A threonine on an exposed strand edge marks this site, offering its backbone for pairing with a binder strand. It belongs to the target, a heavy metal-binding domain-containing protein from Segatella. All structures and binding effects here are computed, not measured.

Target: MTKVLTTASDHIEGYKITALGGVAMATSVSIHYDSSISTAMSALSSLFQGSDEVNGEEIQDTYAHAVNKLINTATKNNCNAIINLKFDSISLPNQQKDGSTYIAVTAYGNICKIKKA

Starting binder: DELERAIRRAVRRVNAQGLTRSQKFAEIADLMLDFIDENANEDEEPPIIFTRDRGATREIFIYPPGDRRIARIFFDADGRLRFTIRRV

Modelled complex:
């Protein structure tokens, strides 16, 4: 089941929070072979940081995977929303010395139940 | 395109109702959640719905992972819902 709304805000317009489920977090890791990768601002991260710009970066799927893991956590806890959604990302050189970089994205927020107001 | 058609249908439906801005926002979000649930495919990650409240701006973004597109649903100056779809 995938009926979960997400937001960086502490509320969702038109809904009321009926139960709090606590803090949840999830990490997604990807490997990149492009030396032009900086600590990437993905389209999803840009949206949650309030930017109007949307980037077509290859790292966007790493952010989406982290969010989908959080959504699964919310569903398992009978929650249908994630508020105060935030991201942290880091890049690490791959110990294999093949020029690749690990990108780890952690998504975290408050899982909760919402109902139309 | 199934997603675009679903958004267009939902936007038209909600705009035709005599709803407040807050009711329109919740209704469109609910219809898009229903669409995602009804079209769930275990071989693909489902689209993610984000809501954004930035001052006077109320927006819903729908991101289908792997599709490299983001749909944006927003209010125009007249309080009607509109949408755009762009590549990312």
């Amino acid at each position: 089941m995938t009926k979960v709304l997400t937001t960086a805000s502490d509320h969702i317009e038109g809904y009321k929070i009926t139960a709090l489920g606590g803090v949840a977090m999830a990490t997604s890791v990807s490997i990149h072979y492009d030396s032009s990768i900086s600590t990437a601002m993905s389209a999803l991260s840009s949206l949650f940081q309030g930017s109007d710009e949307v980037n077509g970066e290859e790292i966007q799927d790493t952010y989406a995977h982290a969010v989908n893991k959080l959504i699964n956590t919310a569903t398992k806890n009978n929650c249908n929303a994630i508020i105060n959604l935030k991201f942290d990302s880091i890049s690490l050189p791959n110990q294999q010395k093949d020029g690749s970089t690990y990108i780890a994205v952690t998504a975290y927020g408050n899982i909760c139940k919402i109902k139309k107001a | 395109d199934e997603l675009e058609r679903a958004i267009r249908r939902a936007v038209r439906r909600v705009n035709a109702q005599g709803l407040t801005r807050s009711q329109k926002f919740a209704e469109i979000a609910d219809l898009m959640l229903d669409f995602i649930d009804e079209n769930a495919n275990e071989d693909e990650e489902p689209p993610i719905i984000f809501t954004r409240d930035r001052g006077a701006t109320r927006e819903i973004f729908i991101y289908p992972p792997g599709d490299r597109r983001i749909a944006r649903i927003f209010f125009d100056a007249d309080g009607r819902l509109r949408f755009t779809i762009r590549r990312v």

The binder's first strand pairs with that threonine, target Thr6, while its second helix lies across target Lys3, Leu5, Glu13 and Lys116. All mutations are in the binder, and each mutant is made from and compared with the best design so far.

What do Asp37→Glu and Glu45→Asp do? Helix residue Asp37 touches target Lys3, while loop residue Glu45 hydrogen-bonds to target His65 and touches Asn68.

Result: Predicted binding is about the same, and neither is kept. Glu37 gains a salt bridge to Lys3 but the shorter Asp45 loses His65, so the effects may cancel.

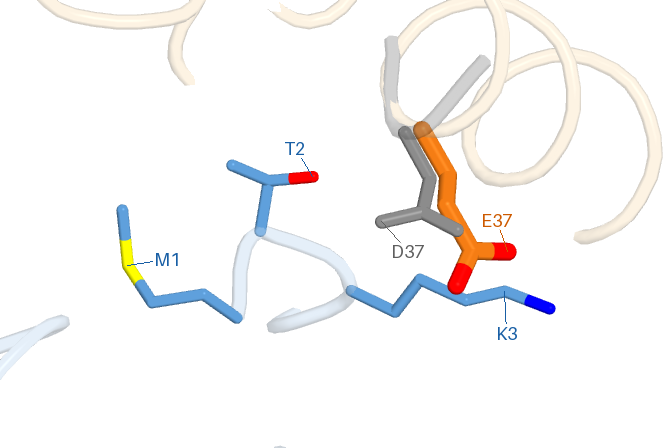
Asp37→Glu near target Lys3, with the old side chain gray, the new one orange and target residues blue. Throughout, dashed lines are the polar contacts of just the one model drawn; the description keeps to bonds found in a majority of the models.

How do Asp53→Gln and Ile70→Phe fare? On the first strand, Asp53 hydrogen-bonds to target His11 but sits near the like-charged Glu13. Ile70, on the third, grazes target Leu47 and Gln60.

Result: The mutant is predicted to bind more tightly, and both mutations stay. Gln53 keeps its bond and adds others to the backbone of His11 and Glu13, while Phe70 makes no steady contact. Replacing a repelled charge with a neutral amide probably helps.

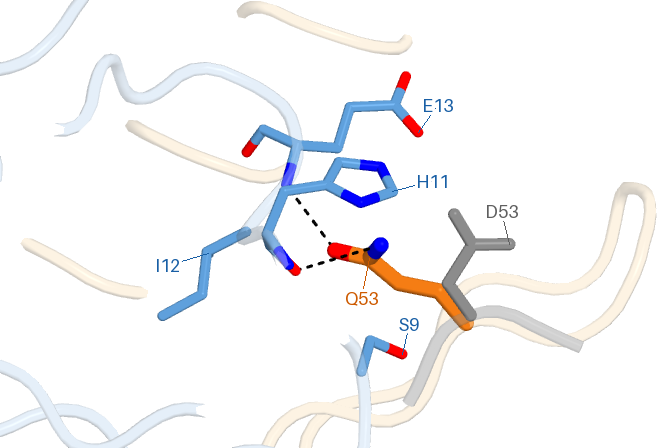
Asp53→Gln beside target His11, Ile12 and Glu13.

What follows from Phe50→His and Gly66→Lys? Phe50, on the pairing strand, rests against target Thr6, Thr7, Ala8, Phe48 and Leu85. Loop residue Gly66 brushes target Asp61.

Result: The calculation favors the pair, which is carried forward. His50 hydrogen-bonds to Thr6 and the Phe48 backbone, and Lys66 finds no steady partner. A polar ring may suit this partly polar spot, though its effect is not isolated.

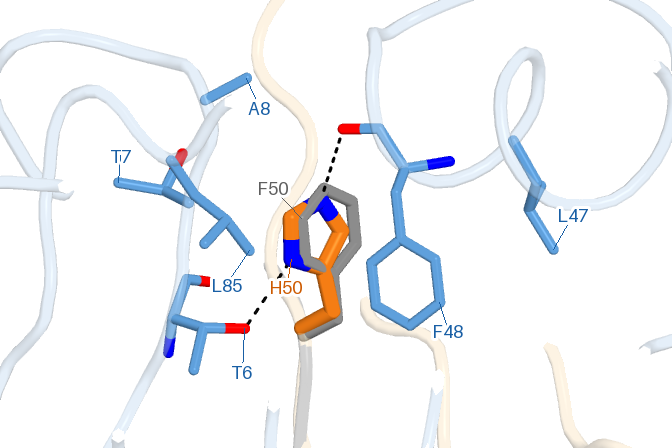
Phe50→His among target Thr6, Thr7 and Phe48.

What about Leu33→Gln with Ile48→Val? Helix residue Leu33 lies on target Lys3 and Leu5, and strand residue Ile48 on target Ala64, Val67 and Asn68.

Result: The mutant is strongly disfavored by the calculation and is dropped. No reliable pose emerges, perhaps because both mutations reduce nonpolar contact.

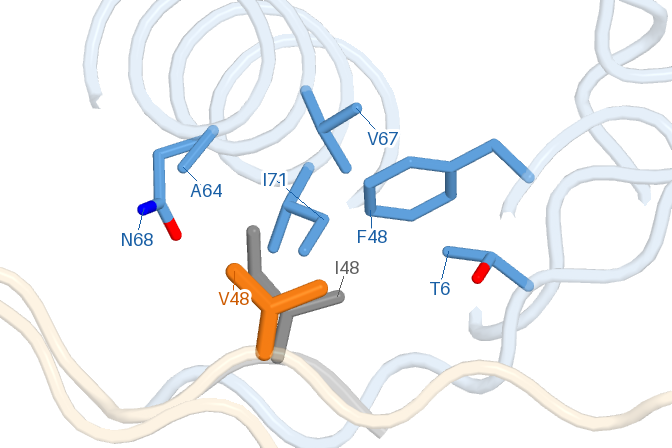
Ile48→Val overlaid on the earlier pose, near target Ala64, Val67 and Asn68.

How do Thr51→Leu and Tyr63→Arg compare? Thr51 hydrogen-bonds to target Thr6 and Thr7. Tyr63, on the second strand, contacts target Leu47, Phe48 and Ile59.

Result: Predicted binding hardly changes, and neither is adopted. Leu51 keeps the backbone pairing and trades side-chain hydrogen bonds for contact with target Leu5 and Ile12. Arg63 exchanges its nonpolar partners for target Ala64 and a salt bridge to Asp61. Gains may offset losses.

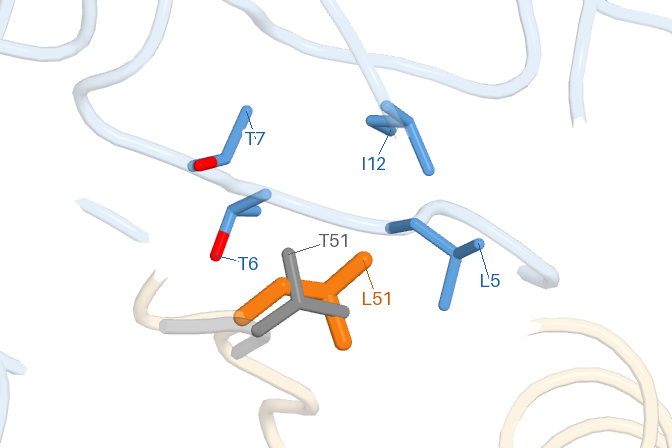
Thr51→Leu beside target Leu5, Thr6, Thr7 and Ile12.

What happens with Ile48→Thr and Arg86→Ile? Ile48 sits against the target helix bearing Val67, while Arg86, on the fourth strand, has no steady contact.

Result: These are predicted to weaken binding greatly and are discarded. Thr48 touches target Ile71 but loses Ala64, Val67 and Asn68, and Ile86 gains no partner. Threonine is probably too small and polar here.

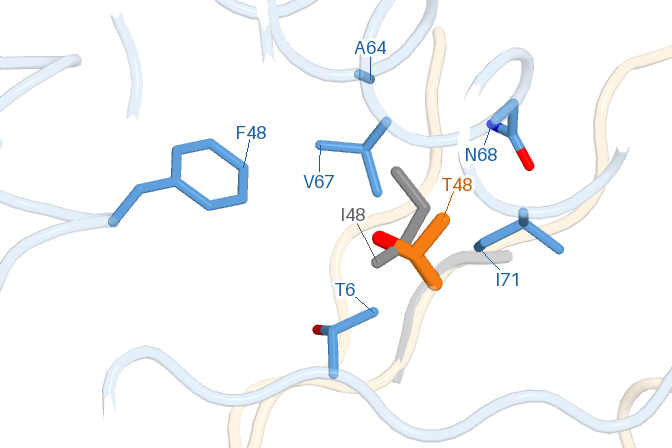
Ile48→Thr near target Ala64, Val67, Asn68 and Ile71.

What do Asp37→Ser and Ile49→Val bring? Asp37 touches target Met1 and Lys3. Ile49 leans on target Leu5 and pairs its backbone with Thr6.

Result: Predicted to bind far more weakly, the mutant has no dependable pose and is set aside. Shortening both side chains may loosen the hold on the target's first residues.

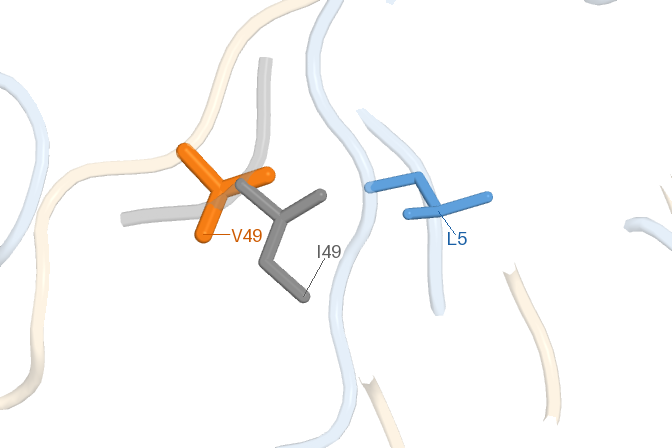
Ile49→Val overlaid on the earlier pose, beside target Leu5.

How do Phe25→Arg and Val88→Arg fare? Helix residue Phe25 rests on target Glu13, and terminal Val88 skims target Gly56, Glu57 and Ile59.

Result: The calculation strongly disfavors them, yielding no trustworthy pose, and both are dropped. Nearby acids do not guarantee arginine a salt bridge, and the ring at 25 may matter for packing.

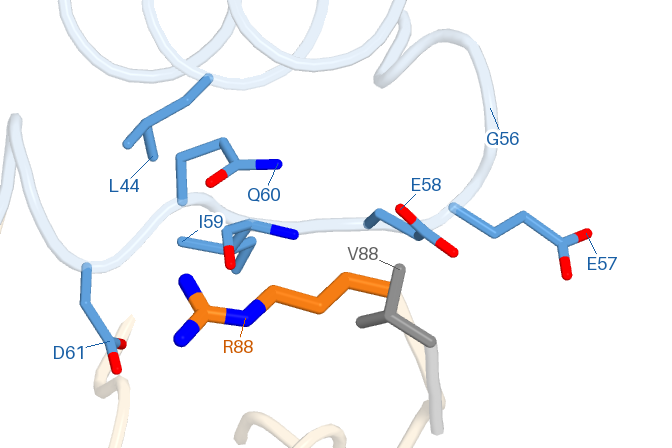
Val88→Arg overlaid on the earlier pose, near target Gly56, Glu57 and Ile59.

What about Glu27→Asp with Ile48→Glu? Helix residue Glu27 forms a salt bridge with target Lys116, and Ile48 covers target Ala64 and Val67.

Result: The pair is predicted to weaken binding sharply and is not kept. The pose is uncertain, but burying a charge against nonpolar residues is likely costly, and Asp27 may fall short of the lysine.

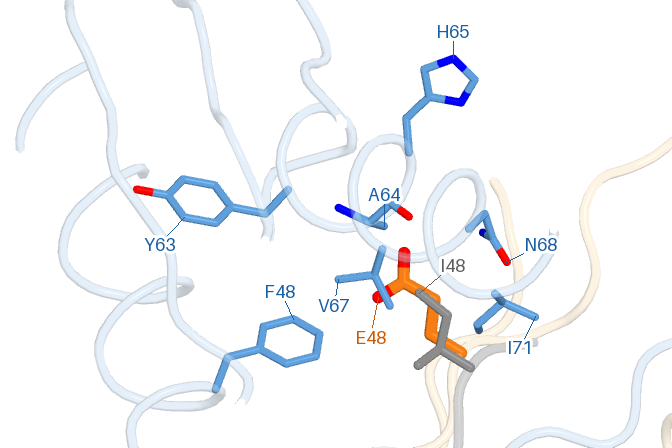
Ile48→Glu overlaid on the earlier pose, near target Ala64, Val67 and Asn68.

What follows from Tyr63→His and Arg87→Lys? Tyr63 meets target Leu47, Phe48 and Ile59, while strand residue Arg87 has no lasting contact.

Result: This mutant is heavily disfavored by the calculation and discarded, with no credible pose. Histidine may lose tyrosine's packing without reaching target Asp61 as arginine does.

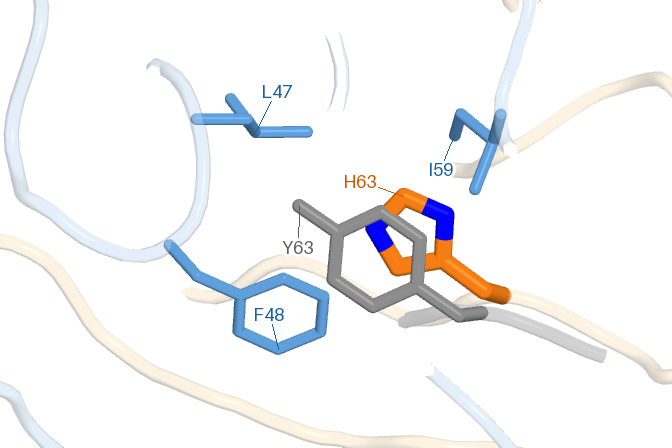
Tyr63→His overlaid on the earlier pose, near target Leu47, Phe48 and Ile59.

How do Glu27→Tyr and Gln53→His compare? Glu27 pairs with target Lys116, and Gln53 hydrogen-bonds to the target loop at His11 and Glu13.

Result: Binding is predicted to be much weaker, so neither stays. No clear pose forms. Tyrosine cannot make the salt bridge, and histidine may not reproduce glutamine's bonds.

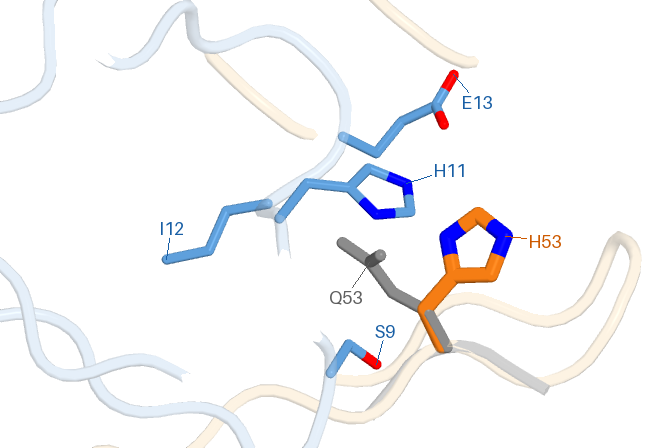
Gln53→His overlaid on the earlier pose, beside target His11, Ile12 and Glu13.

What do Asp34→Ala and Gln53→Phe do? Helix residue Asp34 forms a salt bridge with target Lys3, and Gln53 bonds to the target's His11 loop.

Result: The calculation strongly disfavors the mutant, which is dropped. Its placement is unreliable, plausibly because neither new side chain can hydrogen-bond.

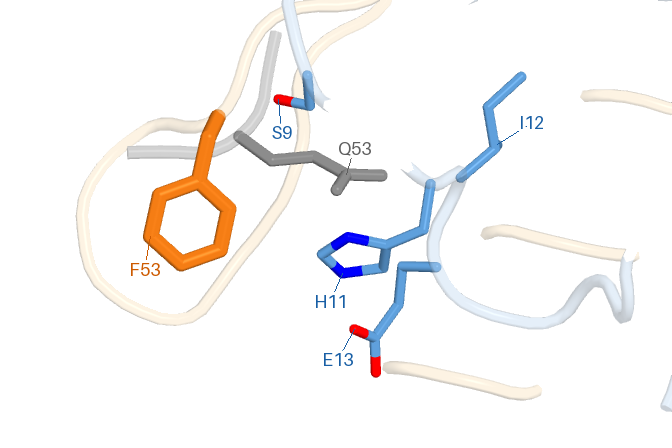
Gln53→Phe overlaid on the earlier pose, beside target His11, Ile12 and Glu13.

What happens with Phe25→Ile and Arg87→Lys? Phe25 lies against target Glu13, and Arg87 has no steady target partner.

Result: They are predicted to weaken binding greatly, leave no reliable pose and are discarded. Phenylalanine's flat ring may be needed, but Lys87 appears in another disfavored mutant, so the cause is unclear.

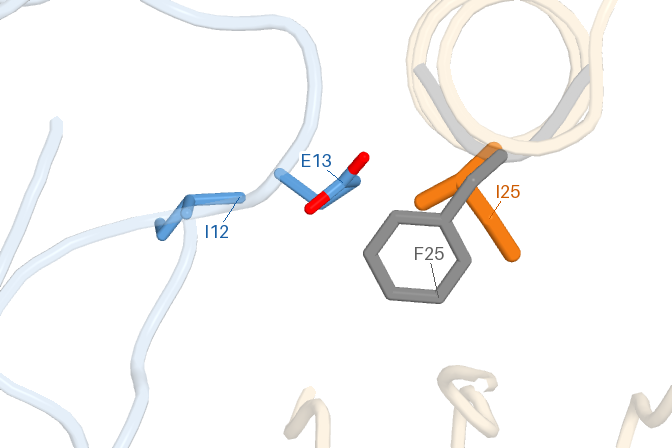
Phe25→Ile overlaid on the earlier pose, near target Ile12 and Glu13.

What about Leu33→Met with Ile48→Arg? Leu33 contacts target Lys3 and Leu5, and Ile48 contacts target Ala64, Val67 and Asn68.

Result: The mutant is predicted to bind far more weakly and is set aside, its pose unresolved. Methionine stays nonpolar, so the long, charged Arg48 is the likelier cause.

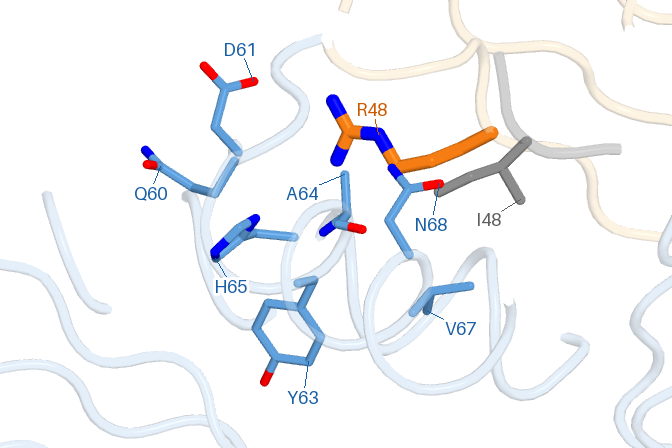
Ile48→Arg overlaid on the earlier pose, near target Ala64, Val67 and Asn68.

How do Ile36→Val and Phe70→Ile fare? Helix residue Ile36 has no steady contact, and Phe70 only grazes target Val54.

Result: The pair is predicted to strengthen binding, and both are carried forward. The restored Ile70 settles against target Leu47, and Val36 brushes target Thr2. That nonpolar contact may help, although Ile70 is also replaced in an earlier favored mutant, so contacts explain the gain only partly.

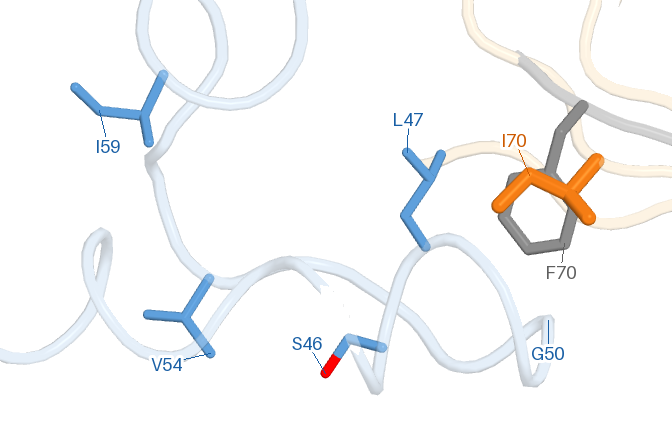
Phe70→Ile near target Leu47 and Val54.

What do Ile28→Phe and Glu45→Met bring? Helix residue Ile28 has no steady contact, while Glu45 hydrogen-bonds to target His65 and touches Asn68.

Result: The calculation is roughly indifferent, and neither is kept. Phe28 gains no partner. Met45 loses the hydrogen bond but lies along target Ala64, His65 and Asn68, which may compensate.

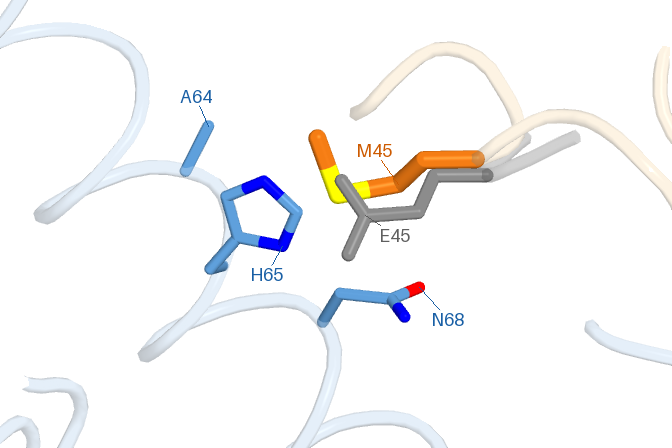
Glu45→Met beside target Ala64, His65 and Asn68.

What follows from Asp30→Ser and Arg72→Tyr? Helix residue Asp30 forms a salt bridge with target Lys116, and strand residue Arg72 has no lasting contact.

Result: Both are dropped, as the calculation strongly disfavors the mutant and finds no dependable pose. Losing the salt bridge is a plausible cause.

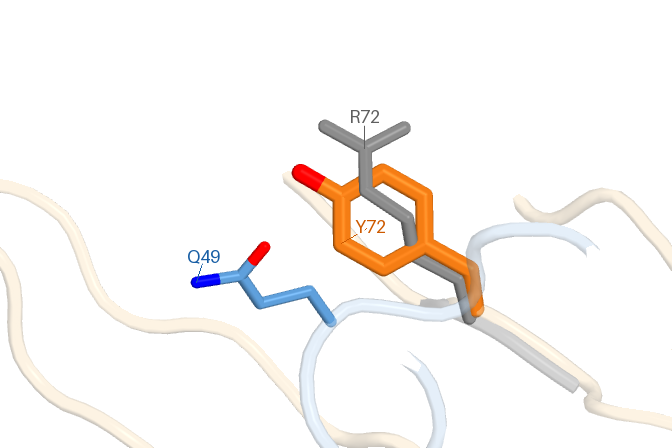
Arg72→Tyr overlaid on the earlier pose, near target Gln49.

How do Ala26→Leu and Ile70→Lys compare? Helix residue Ala26 nestles against target Gly14, Tyr15 and Lys116, and Ile70 touches target Leu47.

Result: Predicted binding is much weaker, with no credible pose, and neither is kept. Leucine may crowd a close approach, and lysine brings charge to a nonpolar contact.

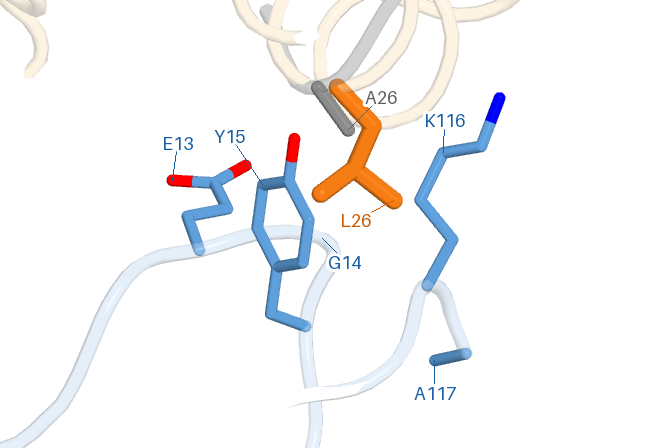
Ala26→Leu overlaid on the earlier pose, near target Gly14, Tyr15 and Lys116.

The best design overall carries Ile36→Val, Phe50→His, Asp53→Gln and Gly66→Lys, with Ile70 restored. It has a confidently modelled interface and is predicted to bind far more tightly than the start.

Final binder: DELERAIRRAVRRVNAQGLTRSQKFAEIADLMLDFVDENANEDEEPPIIHTRQRGATREIFIYPPKDRRIARIFFDADGRLRFTIRRV

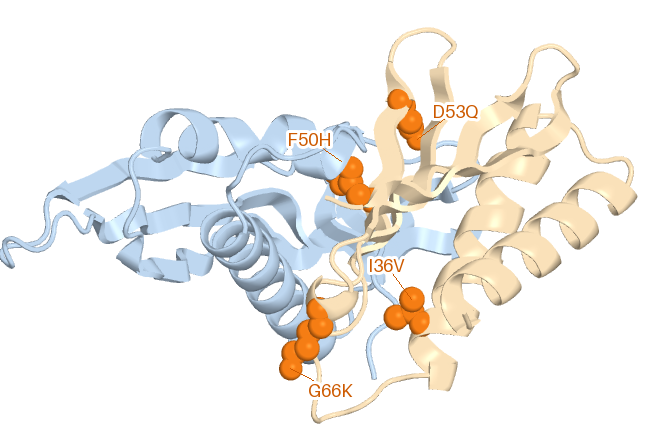
The final complex, with the target pale blue, the binder pale orange and side chains that differ from the start as orange spheres.

Since mutations come in pairs, preferences at single positions are inferences. The predictions favor a binder strand paired with target Thr6, carrying isoleucines at 48 and 49, a hydrogen-bonding histidine at 50 and a neutral glutamine at 53 for the target's His11 loop. On the binder helix they favor Phe25, a small Ala26, a nonpolar Leu33, and acids at 27, 30 and 34 facing target Lys116 and Lys3. Binder Ile70 suits target Leu47, while positions 45 and 51 appear more flexible. The predictions argue against smaller or charged residues at 48, rings at 53, bulk at 26 and removal of the helix's salt bridges.